Editing a minibinder against 5-formyltetrahydrofolate cyclo-ligase

The surface in question was a patch of 5-formyltetrahydrofolate cyclo-ligase from Polyneoptera, built mostly from loops, with two strands and a short piece of helix beside them. It mixed greasy spots with positively charged, negatively charged and polar ones. A 76-residue minibinder covered it, largely with neighbouring strands and the loops at their ends. Nothing here was measured in a laboratory: the structures were computed, and each effect was called from a structure prediction model's own score for the interface.

Target sequence: MCFILQVLQHPQYVQAKSVSVYLSLEKEIQTGELLEDIFKSGKTCFIPRVRAGSSEMEMIQLHSLDDYADLPVNKWNIKQPSDDNERISIFDTENLDLVLTPGLAFTRNGKRLGRGKGYYDRFLARCFRRYKKNPFTLGLAFKEQIVSDIPTTNTDIIIDQVLYTDN

Starting binder sequence: MEATFDVEVDGERRRVTPHLMARLGDEIIFLLTVRVRGRTYNVIVLVIAADPSDIEIPRARDEDGNEVEARVRYRN

Backbone model:
């Protein structure tokens, strides 16, 4: 509860009208309560989808909690719309304010280690090409995921801020 | 006792004492830094504490940031 409240009170979240949010795995910071507030506050919500055979992660519109409840579960136990379910992509819109990111590990200065093969790095690079600006990027972590350093190169995206919980 | 790993990159095998990055419940993240023919490789592994022979490699890169193929084996 306290940690999710820190996210909900974060200035970049409060002011955001369009938000990209991951649909949490068991060992990630849980995003279910965050989805509730997104729809209650009237923000536009986008969620990840990776189609079979694709190396690219889409961000596609989620319409409501009912829509969320109806999503199928993929083999990774993540809810995502089926590959043939047509939805508005974030890139069909003119603005993305905030991206909430998961990760295996983060540094306090915004380095991030992901489990996938650079999906968020490529997605964020595409955001810059599309919008000519970067959305604010906020990593959500348990304290144990905060590490002293992660080797990175110039192709790795540095996120703007990491929020972490003690437990 | 410190854990060690055998890391194979660029056709060569090296025994490495890992750097502990994080312990996430039953999972451990190690950084394995290896030098082969004057080049440095960083291999990050995710290990299940109860079965350290079950190794996932989320990332392996040379010093220029290029992805490389790596094979990793736990040694006790």
């Amino acid at each position: 509860m306290c940690f999710i409240l820190q996210v909900l009170q974060h200035p970049q979240y409060v002011q955001a009208k369009s938000v990209s949010v991951y649909l949490s795995l068991e060992k990630e910071i849980q995003t279910g309560e965050l989805l509730e507030d997104i729809f209650k506050s009237g923000k536009t919500c986008f969620i990840p989808r990776v189609r079979a055979g694709s190396s690219e992660m889409e961000m596609i519109q989620l319409h409501s909690l009912d829509d969320y409840a109806d999503l199928p579960v993929n083999k990774w136990n993540i809810k995502q719309p089926s590959d043939d379910n047509e939805r508005i992509s974030i890139f069909d819109t003119e603005n993305l304010d905030l991206v909430l990111t998961p990760g295996l590990a983060f540094t306090r200065n915004g380095k991030r280690l992901g489990r996938g093969k650079g999906y968020y790095d490529r997605f964020l690079a595409r955001c810059f090409r599309r919008y000519k600006k970067n959305p604010f990027t906020l990593g959500l972590a348990f304290k144990e995921q905060i590490v002293s350093d992660i080797p990175t190169t110039n192709t790795d995206i540095i996120i703007d801020q990491v929020l972490y919980t003690d437990n | 006792m410190e854990a060690t790993f055998d890391v194979e990159v660029d056709g060569e095998r090296r025994r490495v004492t890992p750097h502990l990055m994080a312990r996430l419940g039953d999972e451990i993240i190690f950084l394995l830094t290896v030098r082969v023919r004057g080049r440095t490789y960083n291999v990050i592994v995710l290990v299940i504490a109860a079965d350290p022979s079950d190794i996932e490699i989320p990332r392996a890169r040379d010093e220029d940031g290029n992805e490389v193929e790596a094979r990793v084996r736990y040694r006790n």

In the starting model, the binder's Met21 and Leu24 lay against the target's Val147, Ile150, Glu144 and Gln145. The binder's Asp26 and Glu27 paired with the target's Lys27, and its Glu56 with the target's Arg115. Further along, binder residues Leu31, Asn42 and Arg59 met the target's Pro151, while Arg61 formed a salt bridge with the target's Asp156. Each candidate below carried one edit to the best design so far, the incumbent.

1. The first candidate carried Leu31→Glu. Leu31 sat on the binder's fourth strand, where it rested against the target's Pro151. Predicted affinity rose, and the candidate became the incumbent. Glu31 itself made only marginal contact with Pro151. The additions were elsewhere: the binder's Leu24 reached the target's Phe142, and its Glu27 touched Lys27 and formed a salt bridge with Arg115. Contacts at position 31 did not explain the gain; perhaps a polar side chain simply suited a spot the target covered thinly.

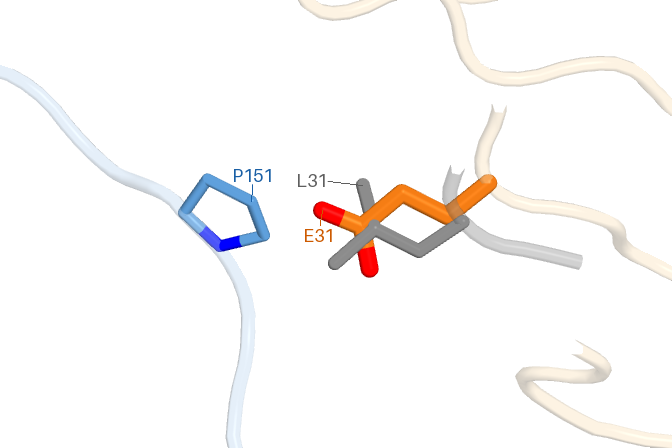
Close-up of Leu31→Glu with the target's Pro151; the old side chain is gray, the new one orange and the target's residue blue. Here and below, any dashes link polar atoms that lie close in one sampled model; the description keeps to bonds found in a majority of the models.

2. Next came Asp26→Tyr, in a loop of the binder. Asp26 had formed a salt bridge with the target's Lys27. The modelled interface deteriorated badly, so the incumbent stayed. The model gave Tyr26 no placement it could be trusted on, so there were no new contacts to read. A likely reason is charge: Tyr is large and aromatic, but it cannot replace the negative partner that Lys27 had.

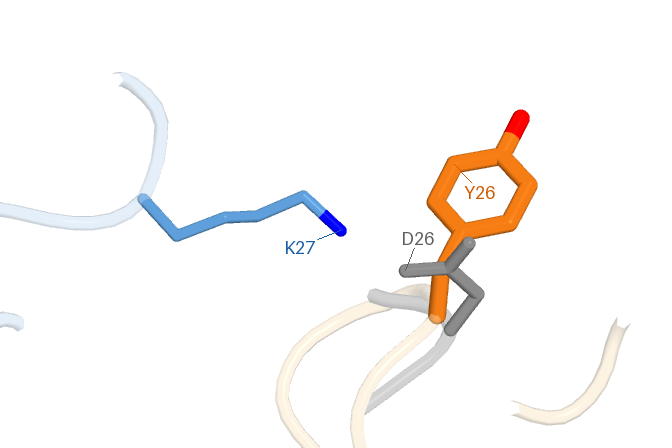
Close-up of Asp26→Tyr, the variant laid onto the earlier design's pose, with the target's Lys27.

3. The third candidate changed Arg59→Lys on the binder's sixth strand. In the incumbent, the Arg59 side chain hydrogen-bonded to the backbone of the target's Pro151. Predicted binding was stronger, and Lys59 was carried forward. It lay against the target's Leu113 and formed a salt bridge with Asp156, a pairing that the binder's Arg61 gave up. Arg61 also left Thr153 and moved onto Pro151, while the binder's Ile44 and Pro58 gained contacts with Pro151 and Leu113 respectively. Lys keeps the positive charge with a less bulky end, which may have let the neighbours settle better.

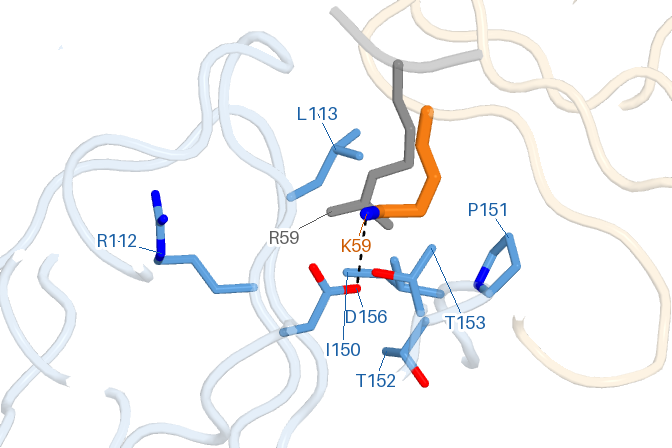
Close-up of Arg59→Lys with the target's Arg112, Leu113, Ile150, Pro151, Thr152, Thr153 and Asp156.

4. The next edit was Asn42→Ala, on the binder's fifth strand. Asn42 had touched the target's Pro151 without a modelled hydrogen bond to it. The modelled interaction got stronger, and this candidate became the new incumbent. Ala42 still met Pro151. Around it, the binder's Met21 made contact with Ile150, Glu31 now rested properly on Pro151, and Arg61 regained Thr153. A small nonpolar side chain probably suited the proline better than a polar amide with no partner there.

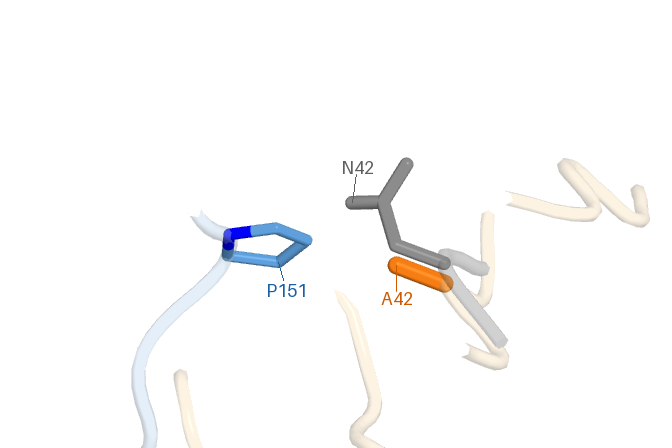
Close-up of Asn42→Ala with the target's Pro151.

5. Met21→His came next, on the binder's third strand. Met21 had been in contact with the target's Ile150. Predicted affinity fell steeply, and the edit was dropped. His21 had no reliable position in the model, so its contacts could not be described. The plausible explanation is polarity: His is a poorer match than Met for a greasy isoleucine.

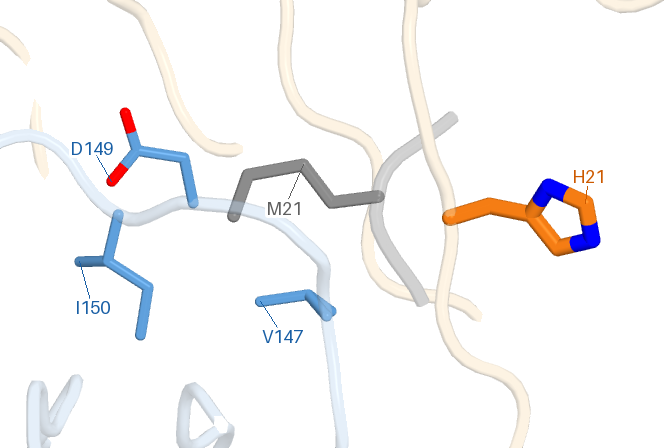
Close-up of Met21→His with the target's Val147, Asp149 and Ile150.

6. Then Glu27→Asp, on the binder's fourth strand, a change of length but not of charge. Glu27 had lain along the target's Lys27 and formed a salt bridge with Arg115. The modelled interface deteriorated, though not drastically, and the incumbent held. Asp27 stayed against Lys27 and paired with it, but the bridge to Arg115 was gone. The binder's Met21 gained Val147, while a backbone hydrogen bond from its Asp64 to the target's Asn154 was lost. The shorter acid may simply have been unable to serve Arg115 from this position.

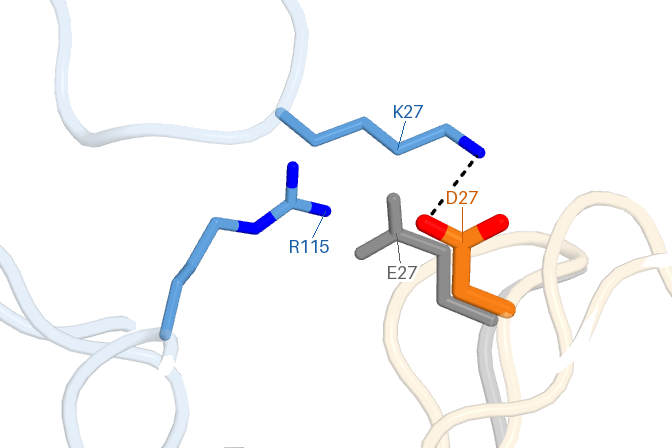
Close-up of Glu27→Asp with the target's Lys27 and Arg115.

7. The seventh candidate carried Gly65→Thr, in a loop near the binder's end. Gly65 had no side chain to offer, but its backbone hydrogen-bonded to the target's Asn154, including to that residue's own backbone. Predicted binding was far weaker, and Gly65 was kept. Thr65 only grazed the target's Thr152 and Thr153, and the hydrogen bonds to Asn154 were no longer seen. The binder's Met21, Glu31 and Lys59 also lost their contacts with Ile150, Pro151 and Leu113. Adding a side chain where there had been none may have crowded this close approach.

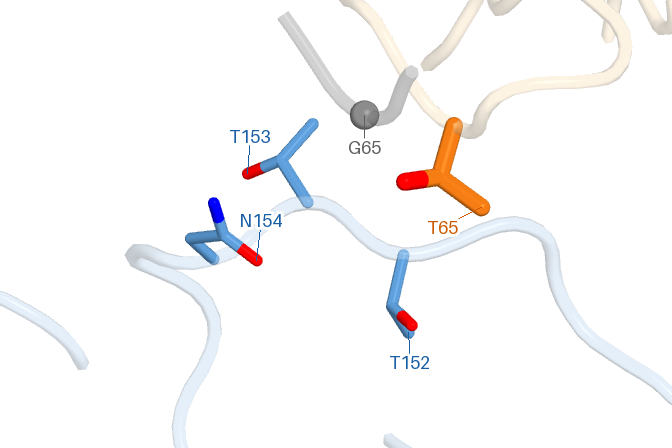
Close-up of Gly65→Thr with the target's Thr152, Thr153 and Asn154.

8. Leu24→Phe followed, on the binder's third strand. Leu24 had touched four target residues: Lys27, Phe142, Glu144 and Gln145. The modelled interaction got weaker, by a clear but not extreme margin, and Leu24 stayed. Phe24 kept Lys27 and Phe142 and picked up the target's Asn167, but it lost Glu144 and Gln145. Being greasy and aromatic was evidently not enough; the larger ring may have fitted this spot less well.

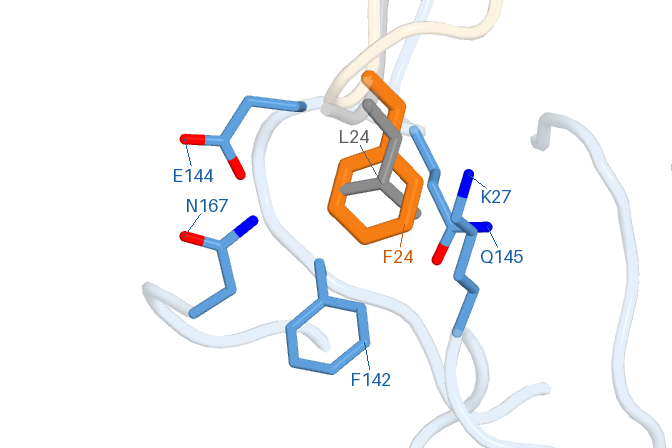
Close-up of Leu24→Phe with the target's Lys27, Phe142, Glu144, Gln145 and Asn167.

9. The ninth candidate tried Ile44→Leu, on the binder's fifth strand. Ile44 had rested on the target's Leu113 and Pro151. Predicted affinity was essentially unchanged, so the incumbent kept its place. Leu44 touched the same two residues, and the binder's Met21 gained Val147. The two side chains are equally greasy and alike in size, which probably explains why the swap hardly mattered.

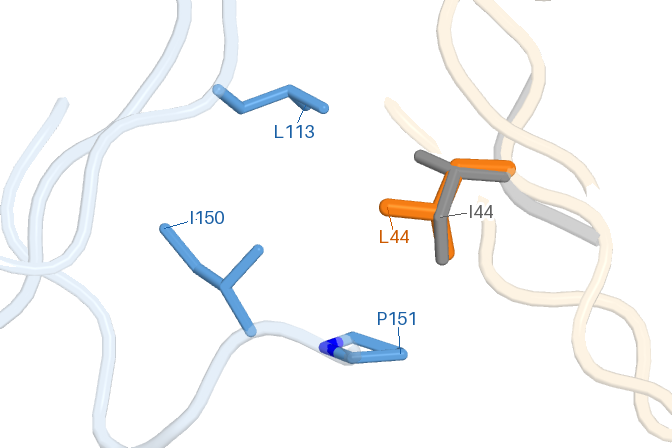
Close-up of Ile44→Leu with the target's Leu113, Ile150 and Pro151.

10. Position 24 was revisited with Leu24→Ile, this time changing the shape of the side chain but hardly its size. The starting contacts were as before: the target's Lys27, Phe142, Glu144 and Gln145. Predicted binding was weaker, and the incumbent remained. Ile24 held on to Glu144 and Gln145 but lost Lys27 and Phe142, and the binder's Glu27 also came away from Lys27. Since Ile is just as greasy as Leu, the difference probably lay in where its branches fell.

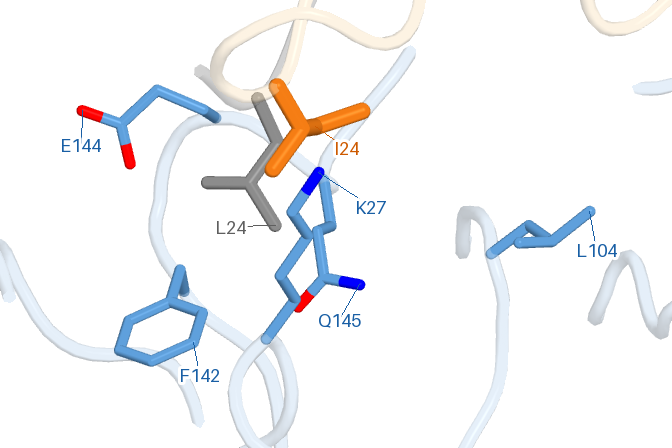
Close-up of Leu24→Ile with the target's Lys27, Leu104, Phe142, Glu144 and Gln145.

11. Arg61→His tested the binder's sixth strand. Arg61 had lain across the target's Pro151, Thr152 and Thr153, with its side chain hydrogen-bonded to the backbone of Thr152. The modelled interface deteriorated severely, and Arg61 was retained. His61 still met Pro151 and Thr153, but not Thr152. The binder's Glu31 lost Pro151, and backbone hydrogen bonds from Asp64 and Gly65 to the target's Asn154 disappeared. The smaller His probably could not span as much of this stretch.

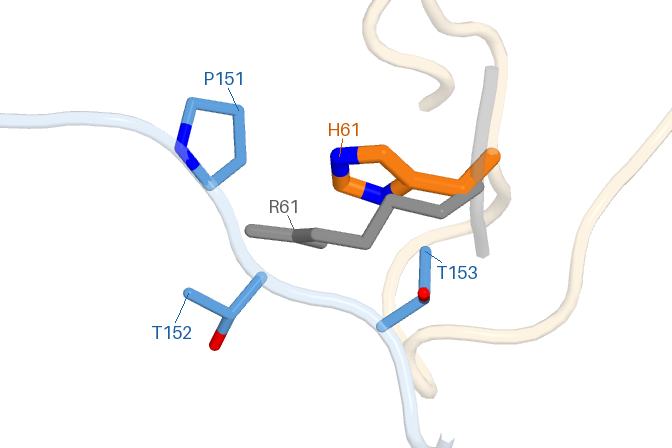
Close-up of Arg61→His with the target's Pro151, Thr152 and Thr153.

12. Glu67→Leu moved to the loop at the binder's far end. Glu67 had touched a single target residue, Thr153. Predicted affinity dropped sharply, and the edit was not carried forward. Leu67 could not be placed with confidence, which left no contacts to compare. One lost contact hardly accounts for so large a fall, though a greasy side chain is a doubtful neighbour for a polar threonine.

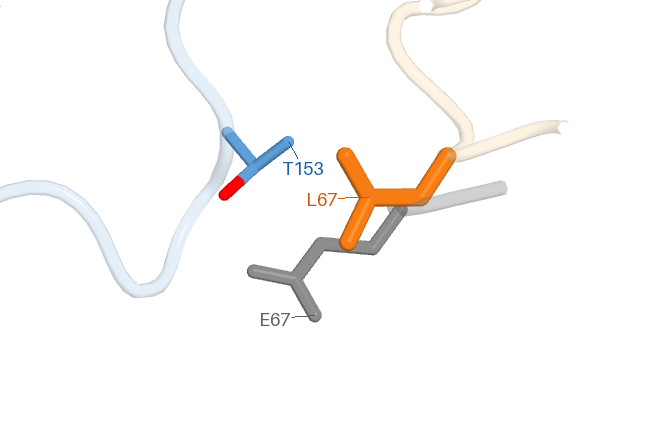
Close-up of Glu67→Leu with the target's Thr153.

13. Lys59→Arg restored the starting residue at position 59, now in a binder that also had Ala42. Lys59 had rested on the target's Leu113 and paired with Asp156. Predicted binding was much weaker, and Lys59 stayed. Yet Arg59 kept both of those contacts and added a side-chain hydrogen bond to the backbone of Pro151, while the binder's Arg61 also paired with Asp156. The losses were at a distance: Met21 from Ile150, Glu27 from Arg115, Glu31 from Pro151. Contacts at position 59 alone would have suggested the opposite result; the bulkier Arg may have disturbed its neighbours.

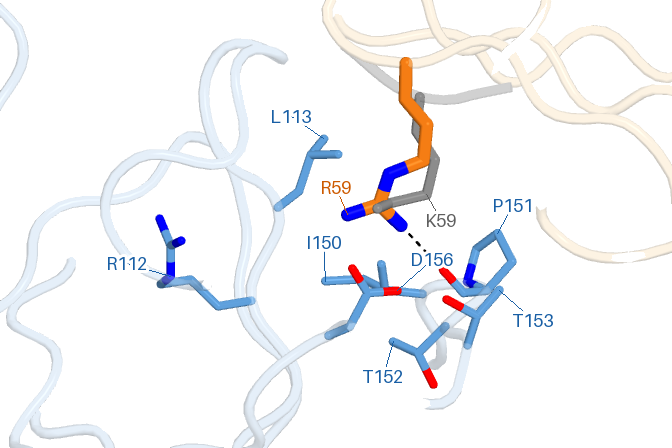
Close-up of Lys59→Arg with the target's Arg112, Leu113, Ile150, Pro151, Thr152, Thr153 and Asp156.

14. Glu31→Leu likewise put back a starting residue, on the fourth strand. Glu31 had been in contact with the target's Pro151. The modelled interaction became far weaker, and Glu31 was kept. Leu31 touched Pro151 just as Glu31 had; the only listed loss was the backbone hydrogen bond from the binder's Asp64 to Asn154. That explains little of the fall, although it again fitted a preference for a polar residue here.

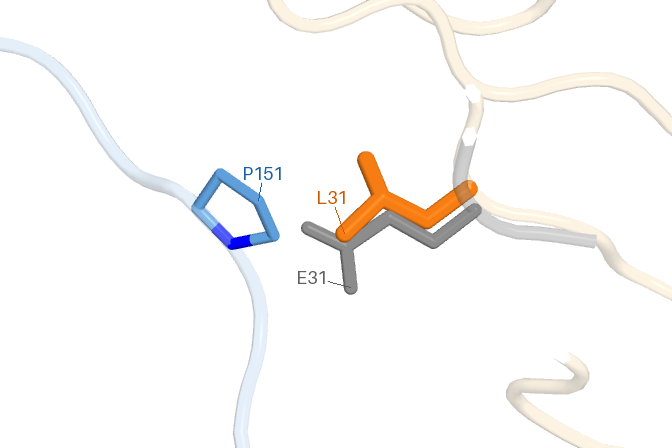
Close-up of Glu31→Leu with the target's Pro151.

15. The last candidate carried Lys59→Phe, which removed the charge altogether. Lys59 had its contact with the target's Leu113 and its salt bridge with Asp156. Predicted affinity fell heavily, and the incumbent stood. Phe59 lay on Leu113 and Pro151, and the binder's Arg61 took over Asp156 and hydrogen-bonded to Thr153. Met21, Glu27 and Glu31 lost the same contacts as they had with Arg59. A bulky aromatic ring offered nothing to Asp156 and, like Arg, may have unsettled the neighbours.

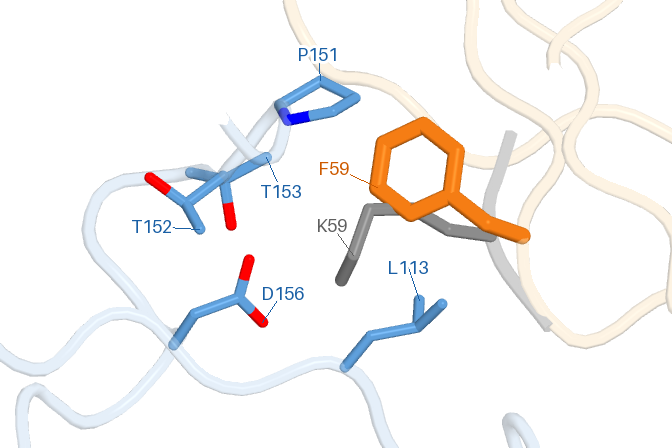
Close-up of Lys59→Phe with the target's Leu113, Pro151, Thr152, Thr153 and Asp156.

The best design overall was therefore the starting binder with Leu31→Glu + Arg59→Lys + Asn42→Ala, and its predicted affinity was far higher than that of the start.

Final binder sequence: MEATFDVEVDGERRRVTPHLMARLGDEIIFELTVRVRGRTYAVIVLVIAADPSDIEIPKARDEDGNEVEARVRYRN

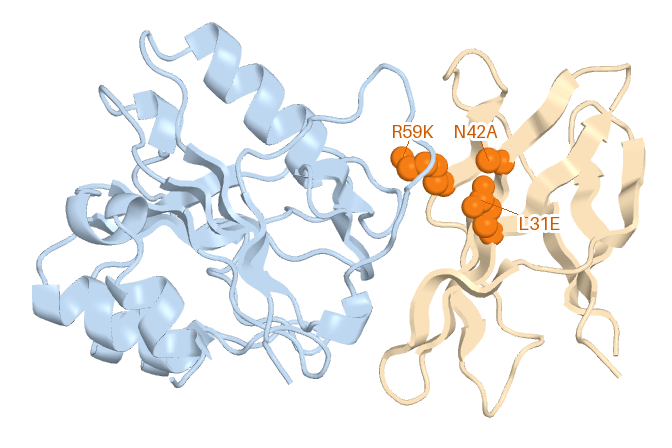
The whole final complex, with the target pale blue, the binder pale orange and the side chains that differ from the start shown as orange spheres.

What, then, did this target want from a binder? The predictions favored acids facing the target's positive charges: Asp26 for Lys27, and Glu27, with its full length, for Lys27 and Arg115. They favored greasy side chains at positions 21, 24 and 44. Position 24 was particular, preferring Leu to both Phe and Ile, whereas position 44 accepted Ile or Leu equally. Against the target's Pro151, a small Ala at position 42 was preferred to Asn, and Glu at position 31 was preferred to Leu both times the two were compared, for reasons the contacts left unclear.

On the sixth strand, the predictions favored Lys at position 59, over both Arg and Phe, and a long Arg at position 61. In the loop beyond, they favored Gly65, whose backbone met the target's Asn154, and Glu67, though its single contact explained little. What they advised against was losing an acid opposite Lys27, putting a polar ring at position 21, adding a side chain at position 65, and adding bulk at position 59. Most of these positions saw only one or two alternatives, so the preferences are narrow. Position 59 also taught caution: a residue can gain contacts of its own while the modelled interface as a whole gets worse.